The binder covered a face of the pilus assembly protein PilZ where strands displayed nonpolar side chains, bordered by a glycine-rich loop and several charged residues.

Target sequence: MAAGGGLGGGMIHHNIPDKDTLYKSYMPFVKNGGLFIPGHTHIPMGKEIFLTLTLMGSAERLAVASKVVWVTPQGAQSGKTAGIGVQFGRMDQGRTRKQIETYLAGALEKETPTYTM

The starting design was a three-helix minibinder of 64 residues: SEETFDDLFELAKRNPEEFRRRFRELMRRYLEEHAGASPEEQRLYEQAFDDMLKMMERVAKEEQ

The predicted pose of the binder on its target:
Amino acid sequence: MAAGGGLGGGMIHHNIPDKDTLYKSYMPFVKNGGLFIPGHTHIPMGKEIFLTLTLMGSAERLAVASKVVWVTPQGAQSGKTAGIGVQFGRMDQGRTRKQIETYLAGALEKETPTYTM
Amino acid sequence: SEETFDDLFELAKRNPEEFRRRFRELMRRYLEEHAGASPEEQRLYEQAFDDMLKMMERVAKEEQ
């Protein structure tokens, strides 16, 4: 844990263009929901970021308070994309999680590998 | 001892006017760090952050 917690992580905009990418990125096992974002591996565990999301080509944009809770480093196990996993903040009250799960309708029952499973 | 989203959320409960000022100051700073973004992208960022600010205020008020 290089830097510790707090708001110094900055802002990340992330575009998820389709349902398959959303399924692979979503981390349902994370409290309040989470999302894997390729890259950004220089941001330390525990750092908080303003995440803005564009989902599925929608004009809808979401801003969600988030915290880094997972890192897949460069050179990780073959077939794994380097990136960070972020946990949605409790003040979001499940808004972002619910929206993602609505888009995924039923797909969460699949055993197809994701970025983090 | 860095400021967190939970600290800002507690501030929103205690002093909504100061919360709005602090949140907008942080938003401005982060947007400046993305100054290369197109005007259209900047508007989308601003809208999304404004929506987050309003949501945090509403939720903080409901928890009062």

All structures and effects on binding described here came from computation, with no experimental measurement. Each round mutated the best design so far, called the template, and was judged against it.

Round 1 made E3K in the binder's opening loop and came out behind in the prediction. Glutamate had rested against target L7 and shared a backbone hydrogen bond with it, whereas lysine found no lasting partner. The salt bridge from binder E2 to target K47 also vanished, suggesting that the charge reversal unsettled the loop.

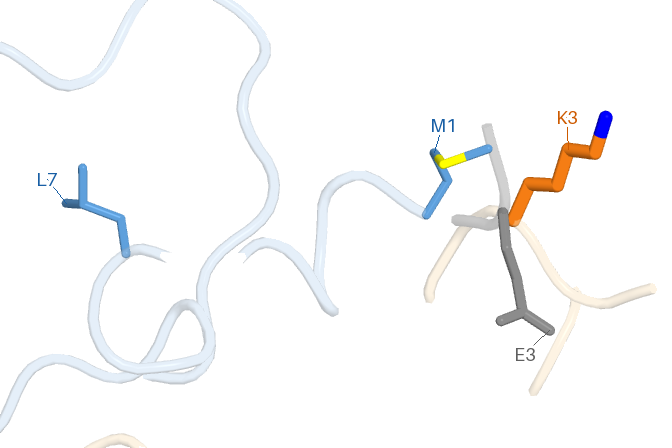
E3K beside target M1 and L7, with the old side chain gray, the new one orange and target residues blue. The close-ups each come from a single predicted structure, whose polar contacts are dashed; some don't hold up in repeat predictions, and the text doesn't count them.

Round 2, D6T + E63D, was expected to reduce affinity greatly. The original acids, in the first and third helices, had both formed salt bridges with target R90. Removing one charge and shortening the other's reach may have undone that pairing, but the variant could not be placed reliably on the target.

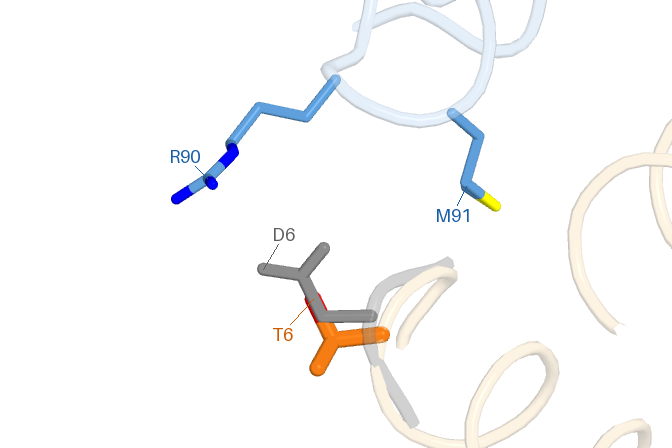
D6T near target R90 and M91.

In round 3, H34V + A48G came out ahead in the prediction and became the template. In the second helix, valine gave up histidine's contact and hydrogen bond with target M11. In the third, alanine had leaned on target T52, while glycine only grazed it and target M11 and H13. These thinner contacts did not explain the gain.

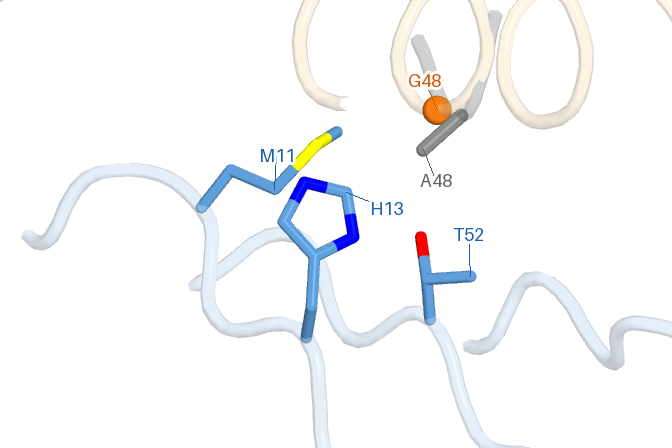
A48G with target M11, H13 and T52, the old binder overlaid on the new pose.

Y30T + F49Q, in round 4, left predicted affinity about level, and the template stayed. Threonine exchanged tyrosine's contact with target G10 for a faint one with target M11. Glutamine, in the third helix, kept target M11 but lost target F50. Binder M27 now reached that ring, possibly compensating.

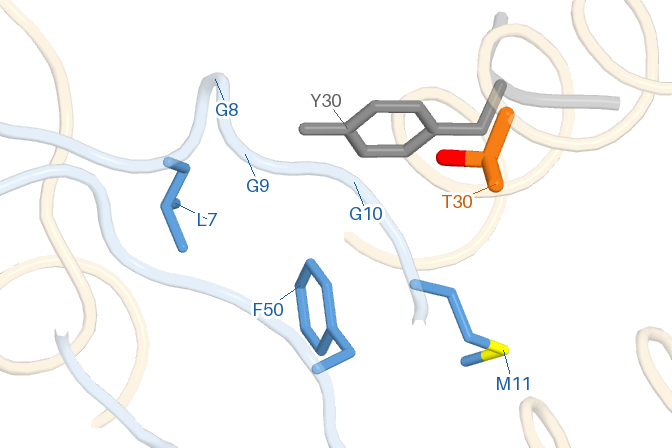
Y30T among target L7 through M11 and F50.

Round 5 combined F5K + Y45H and fell far behind in the prediction. Binder F5, in the first helix, had nestled among target L7, E48, I49, F50, A65 and M91; lysine retained only target E48. Histidine in the third helix touched target L7, where tyrosine had met target M11 and H13. A charge probably suited the largely nonpolar site at position 5 poorly, although neither mutation was tested alone.

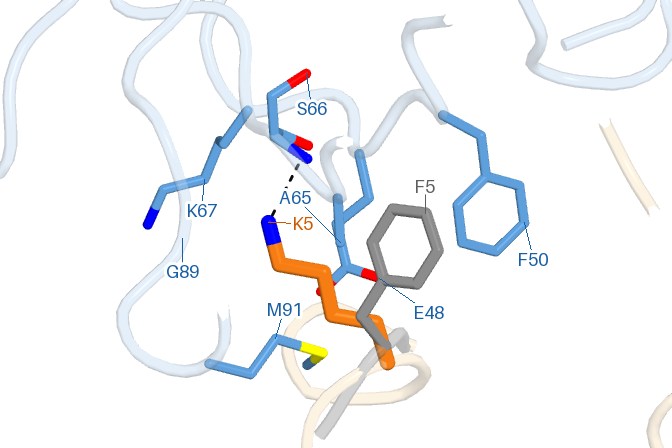
F5K with target E48, F50, A65 and M91.

A large reduction in affinity was expected from Q47F in round 6. Glutamine, in the third helix, had lain against target R61, which phenylalanine scarcely reached. Binder D51 also switched its salt bridge from target R61 to target R95, so the ring seemed to disturb a polar arrangement extending beyond its own position.

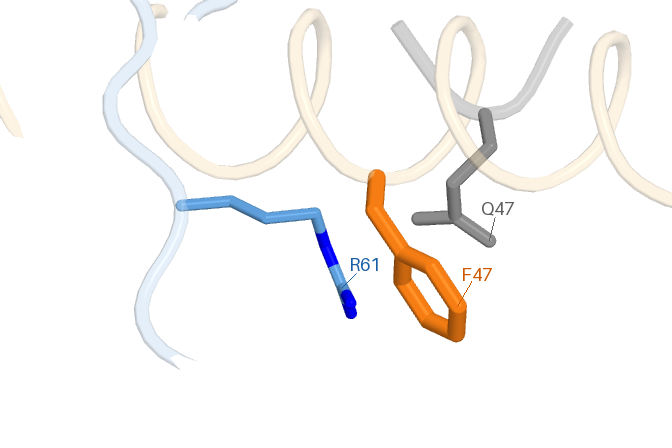
Q47F beside target R61.

With F5N + L44N, round 7 came out far behind in the prediction. Binder N5 preserved the backbone hydrogen bond to target E48 but lost target L7, I49, F50 and M91. Binder N44, in the third helix, added a hydrogen bond to target H13. As in round 5, lost nonpolar burial at position 5 was a plausible cause.

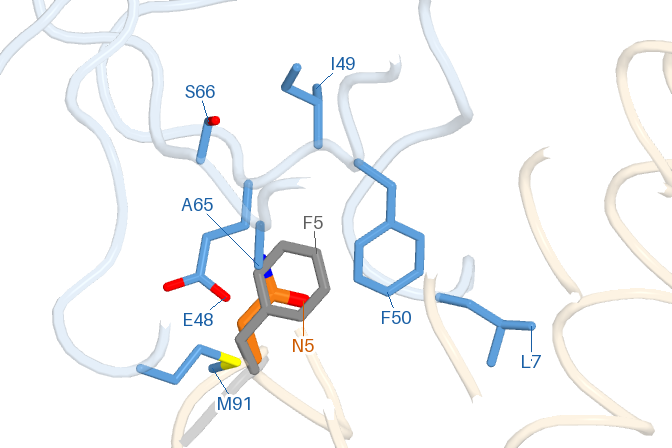
F5N among target L7, E48, I49, F50, A65 and M91.

Y30F, in round 8, was expected to enhance affinity and was carried forward. Tyrosine in the second helix had touched target G10, and phenylalanine reached target M11 as well. Only a hydroxyl distinguished the two designs, and removing it presumably let the ring settle against the nonpolar methionine.

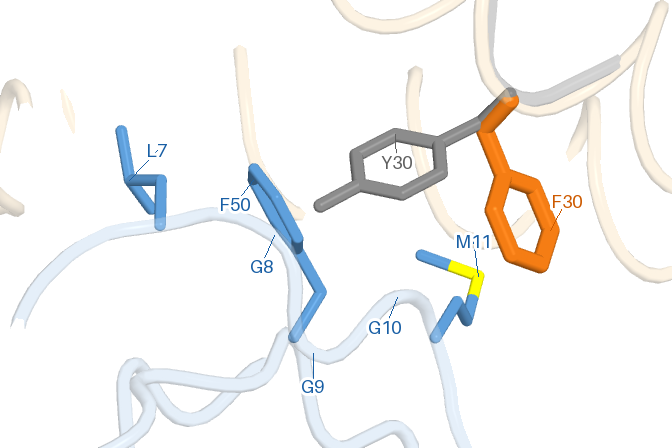
Y30F alongside target L7 through M11 and F50.

Round 9 introduced D6H + R58A, which trailed far behind in the prediction. Histidine lost the salt bridge to target R90, and binder E3 and L8 let go of target L7. Alanine removed a positive charge in the third helix near target R95, but any relief of repulsion was apparently outweighed.

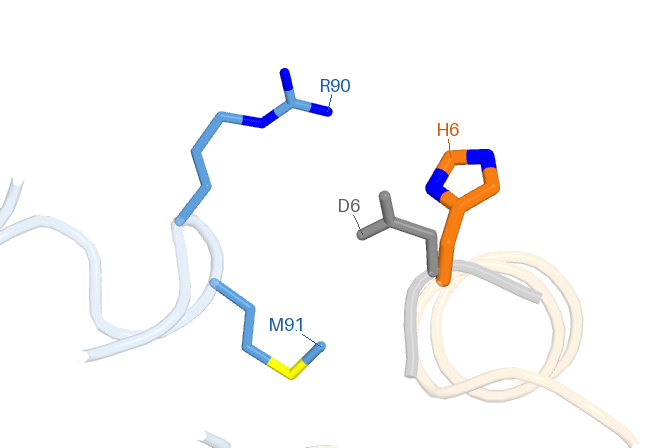
D6H near target R90 and M91.

The prediction put round 10, E3P + L44E, behind the template. Proline kept the backbone hydrogen bond with target L7 but no longer nestled against it. Glutamate still touched target H13 but lacked the backbone hydrogen bond that leucine had made there. Either partial loss could have been responsible.

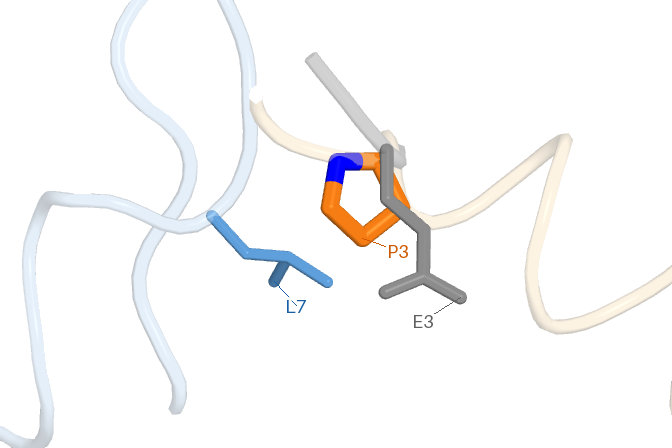
E3P beside target L7.

In round 11, E3L + G48K was expected to reduce affinity sharply. No dependable binding arrangement emerged, leaving the new contacts unknown. Binder E3 had held target L7, and binder G48 had sat lightly over target M11, H13 and T52, where a long, charged lysine may have lacked room.

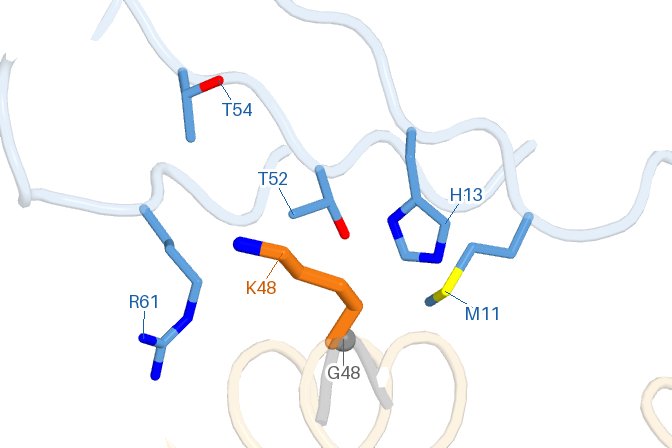
G48K with target M11, H13, T52, T54 and R61, the variant overlaid on the earlier design's pose.

L44F + E62D left round 12 far behind in the prediction. The new ring spanned target H13 and R61, but neighboring binder Y45 lost its backbone hydrogen bond to that histidine. Near the end of the third helix, aspartate dropped glutamate's salt bridge with target R95, perhaps because it was one carbon shorter.

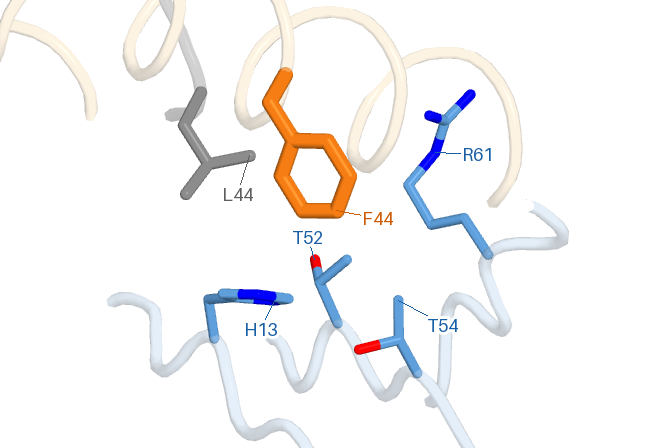
L44F among target H13, T52, T54 and R61.

Round 13, F9E + M52F, came out about even in the prediction and was not kept. In the first helix, glutamate replaced a ring's contact with target R90 by a salt bridge. In the third, phenylalanine added target M11 and L51 to methionine's partners. Binder E2 and V59 meanwhile lost target K47 and Q93, respectively, so gains and losses may have cancelled.

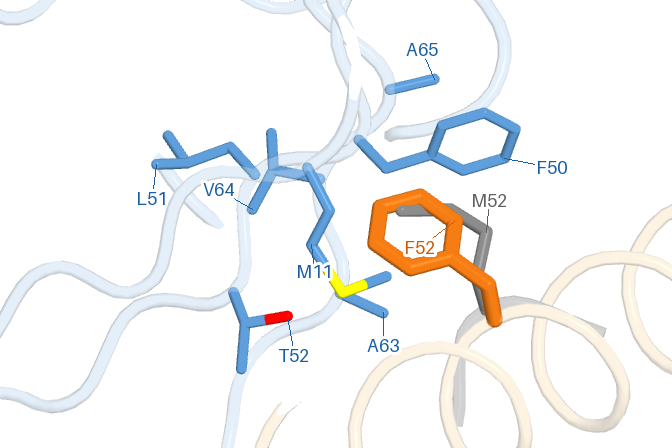
M52F with target M11, F50, L51 and A63 through A65.

For round 14, Q47K + V59A, affinity was expected to be much reduced. Lysine lost glutamine's hydrogen bond and contact with target R61, consistent with repulsion between positive charges. Farther along the third helix, alanine kept target Q93 but no longer reached target M91. Binder L44 also left target H13.

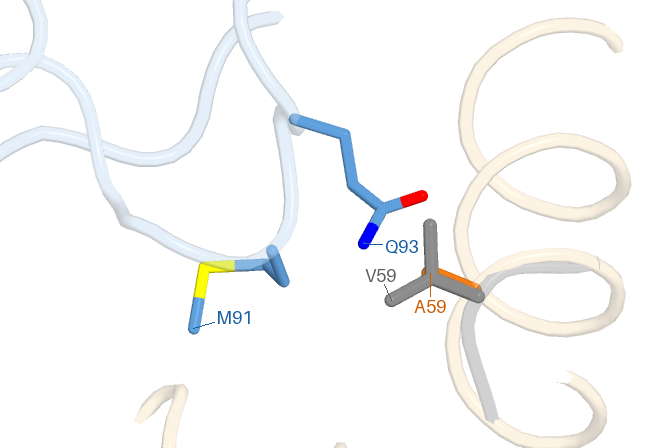
V59A with target M91 and Q93, the old binder overlaid on the new pose.

Round 15 paired E3L + M52I and landed far behind in the prediction. Leucine preserved both interactions with target L7, although binder E2 lost its salt bridge. Isoleucine retained target F50, A63 and V64 but missed target A65. Its branched shape may have fitted less well than flexible methionine, yet these modest changes hardly explained so large a drop.

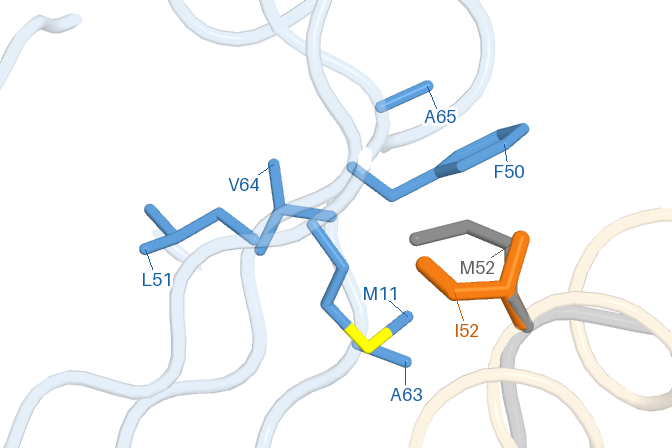
M52I with target M11, F50, L51 and A63 through A65.

In round 16, F5L + D6E came out ahead in the prediction and was adopted. Leucine gave up target I49 but kept target L7, E48, F50 and A65, along with the backbone hydrogen bond. Glutamate maintained the salt bridge with target R90 and also lay against that residue. Both mutations preserved their position's chemistry, and either could have improved the fit.

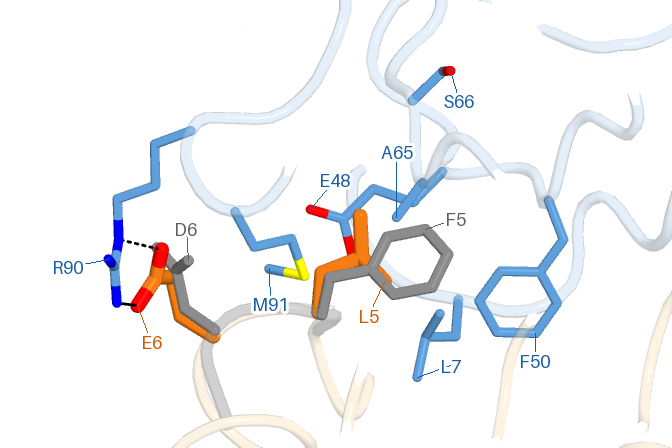
F5L + D6E among target L7, E48, F50, A65, R90 and M91.

The best design overall carried F5L + D6E + Y30F + H34V + A48G and came out far ahead of the start in the prediction, with a confidently modelled interface.

Final sequence: SEETLEDLFELAKRNPEEFRRRFRELMRRFLEEVAGASPEEQRLYEQGFDDMLKMMERVAKEEQ

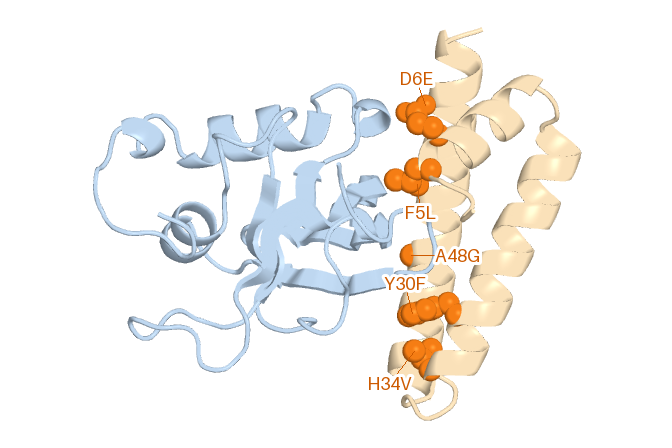
The whole final complex, with the target pale blue, the binder pale orange and side chains that differ from the start as orange spheres.

The predictions favored a binder that covered the target's nonpolar face with nonpolar side chains. Leucine or phenylalanine served at binder position 5, against target L7, F50 and A65, and phenylalanine served at 30, against target G10 and M11. Methionine at 52 spanned the strands, with phenylalanine apparently tolerated, while valine at 59 reached target M91. Around this center, the predictions favored glutamate at binder position 3, acids at 6 and 63 for target R90, and glutamine at 47 with aspartate at 51 for target R61. Leucine at 44 and a small residue at 48 completed the fit near target H13 and T52.

The clearest things to avoid were lysine at binder position 3 and phenylalanine at 47, each tested alone. Paired mutations argued less directly against polar residues at 5, loss of the acid at 6, lysine at 47 or 48, isoleucine at 52, and shorter side chains at 59, 62 or 63.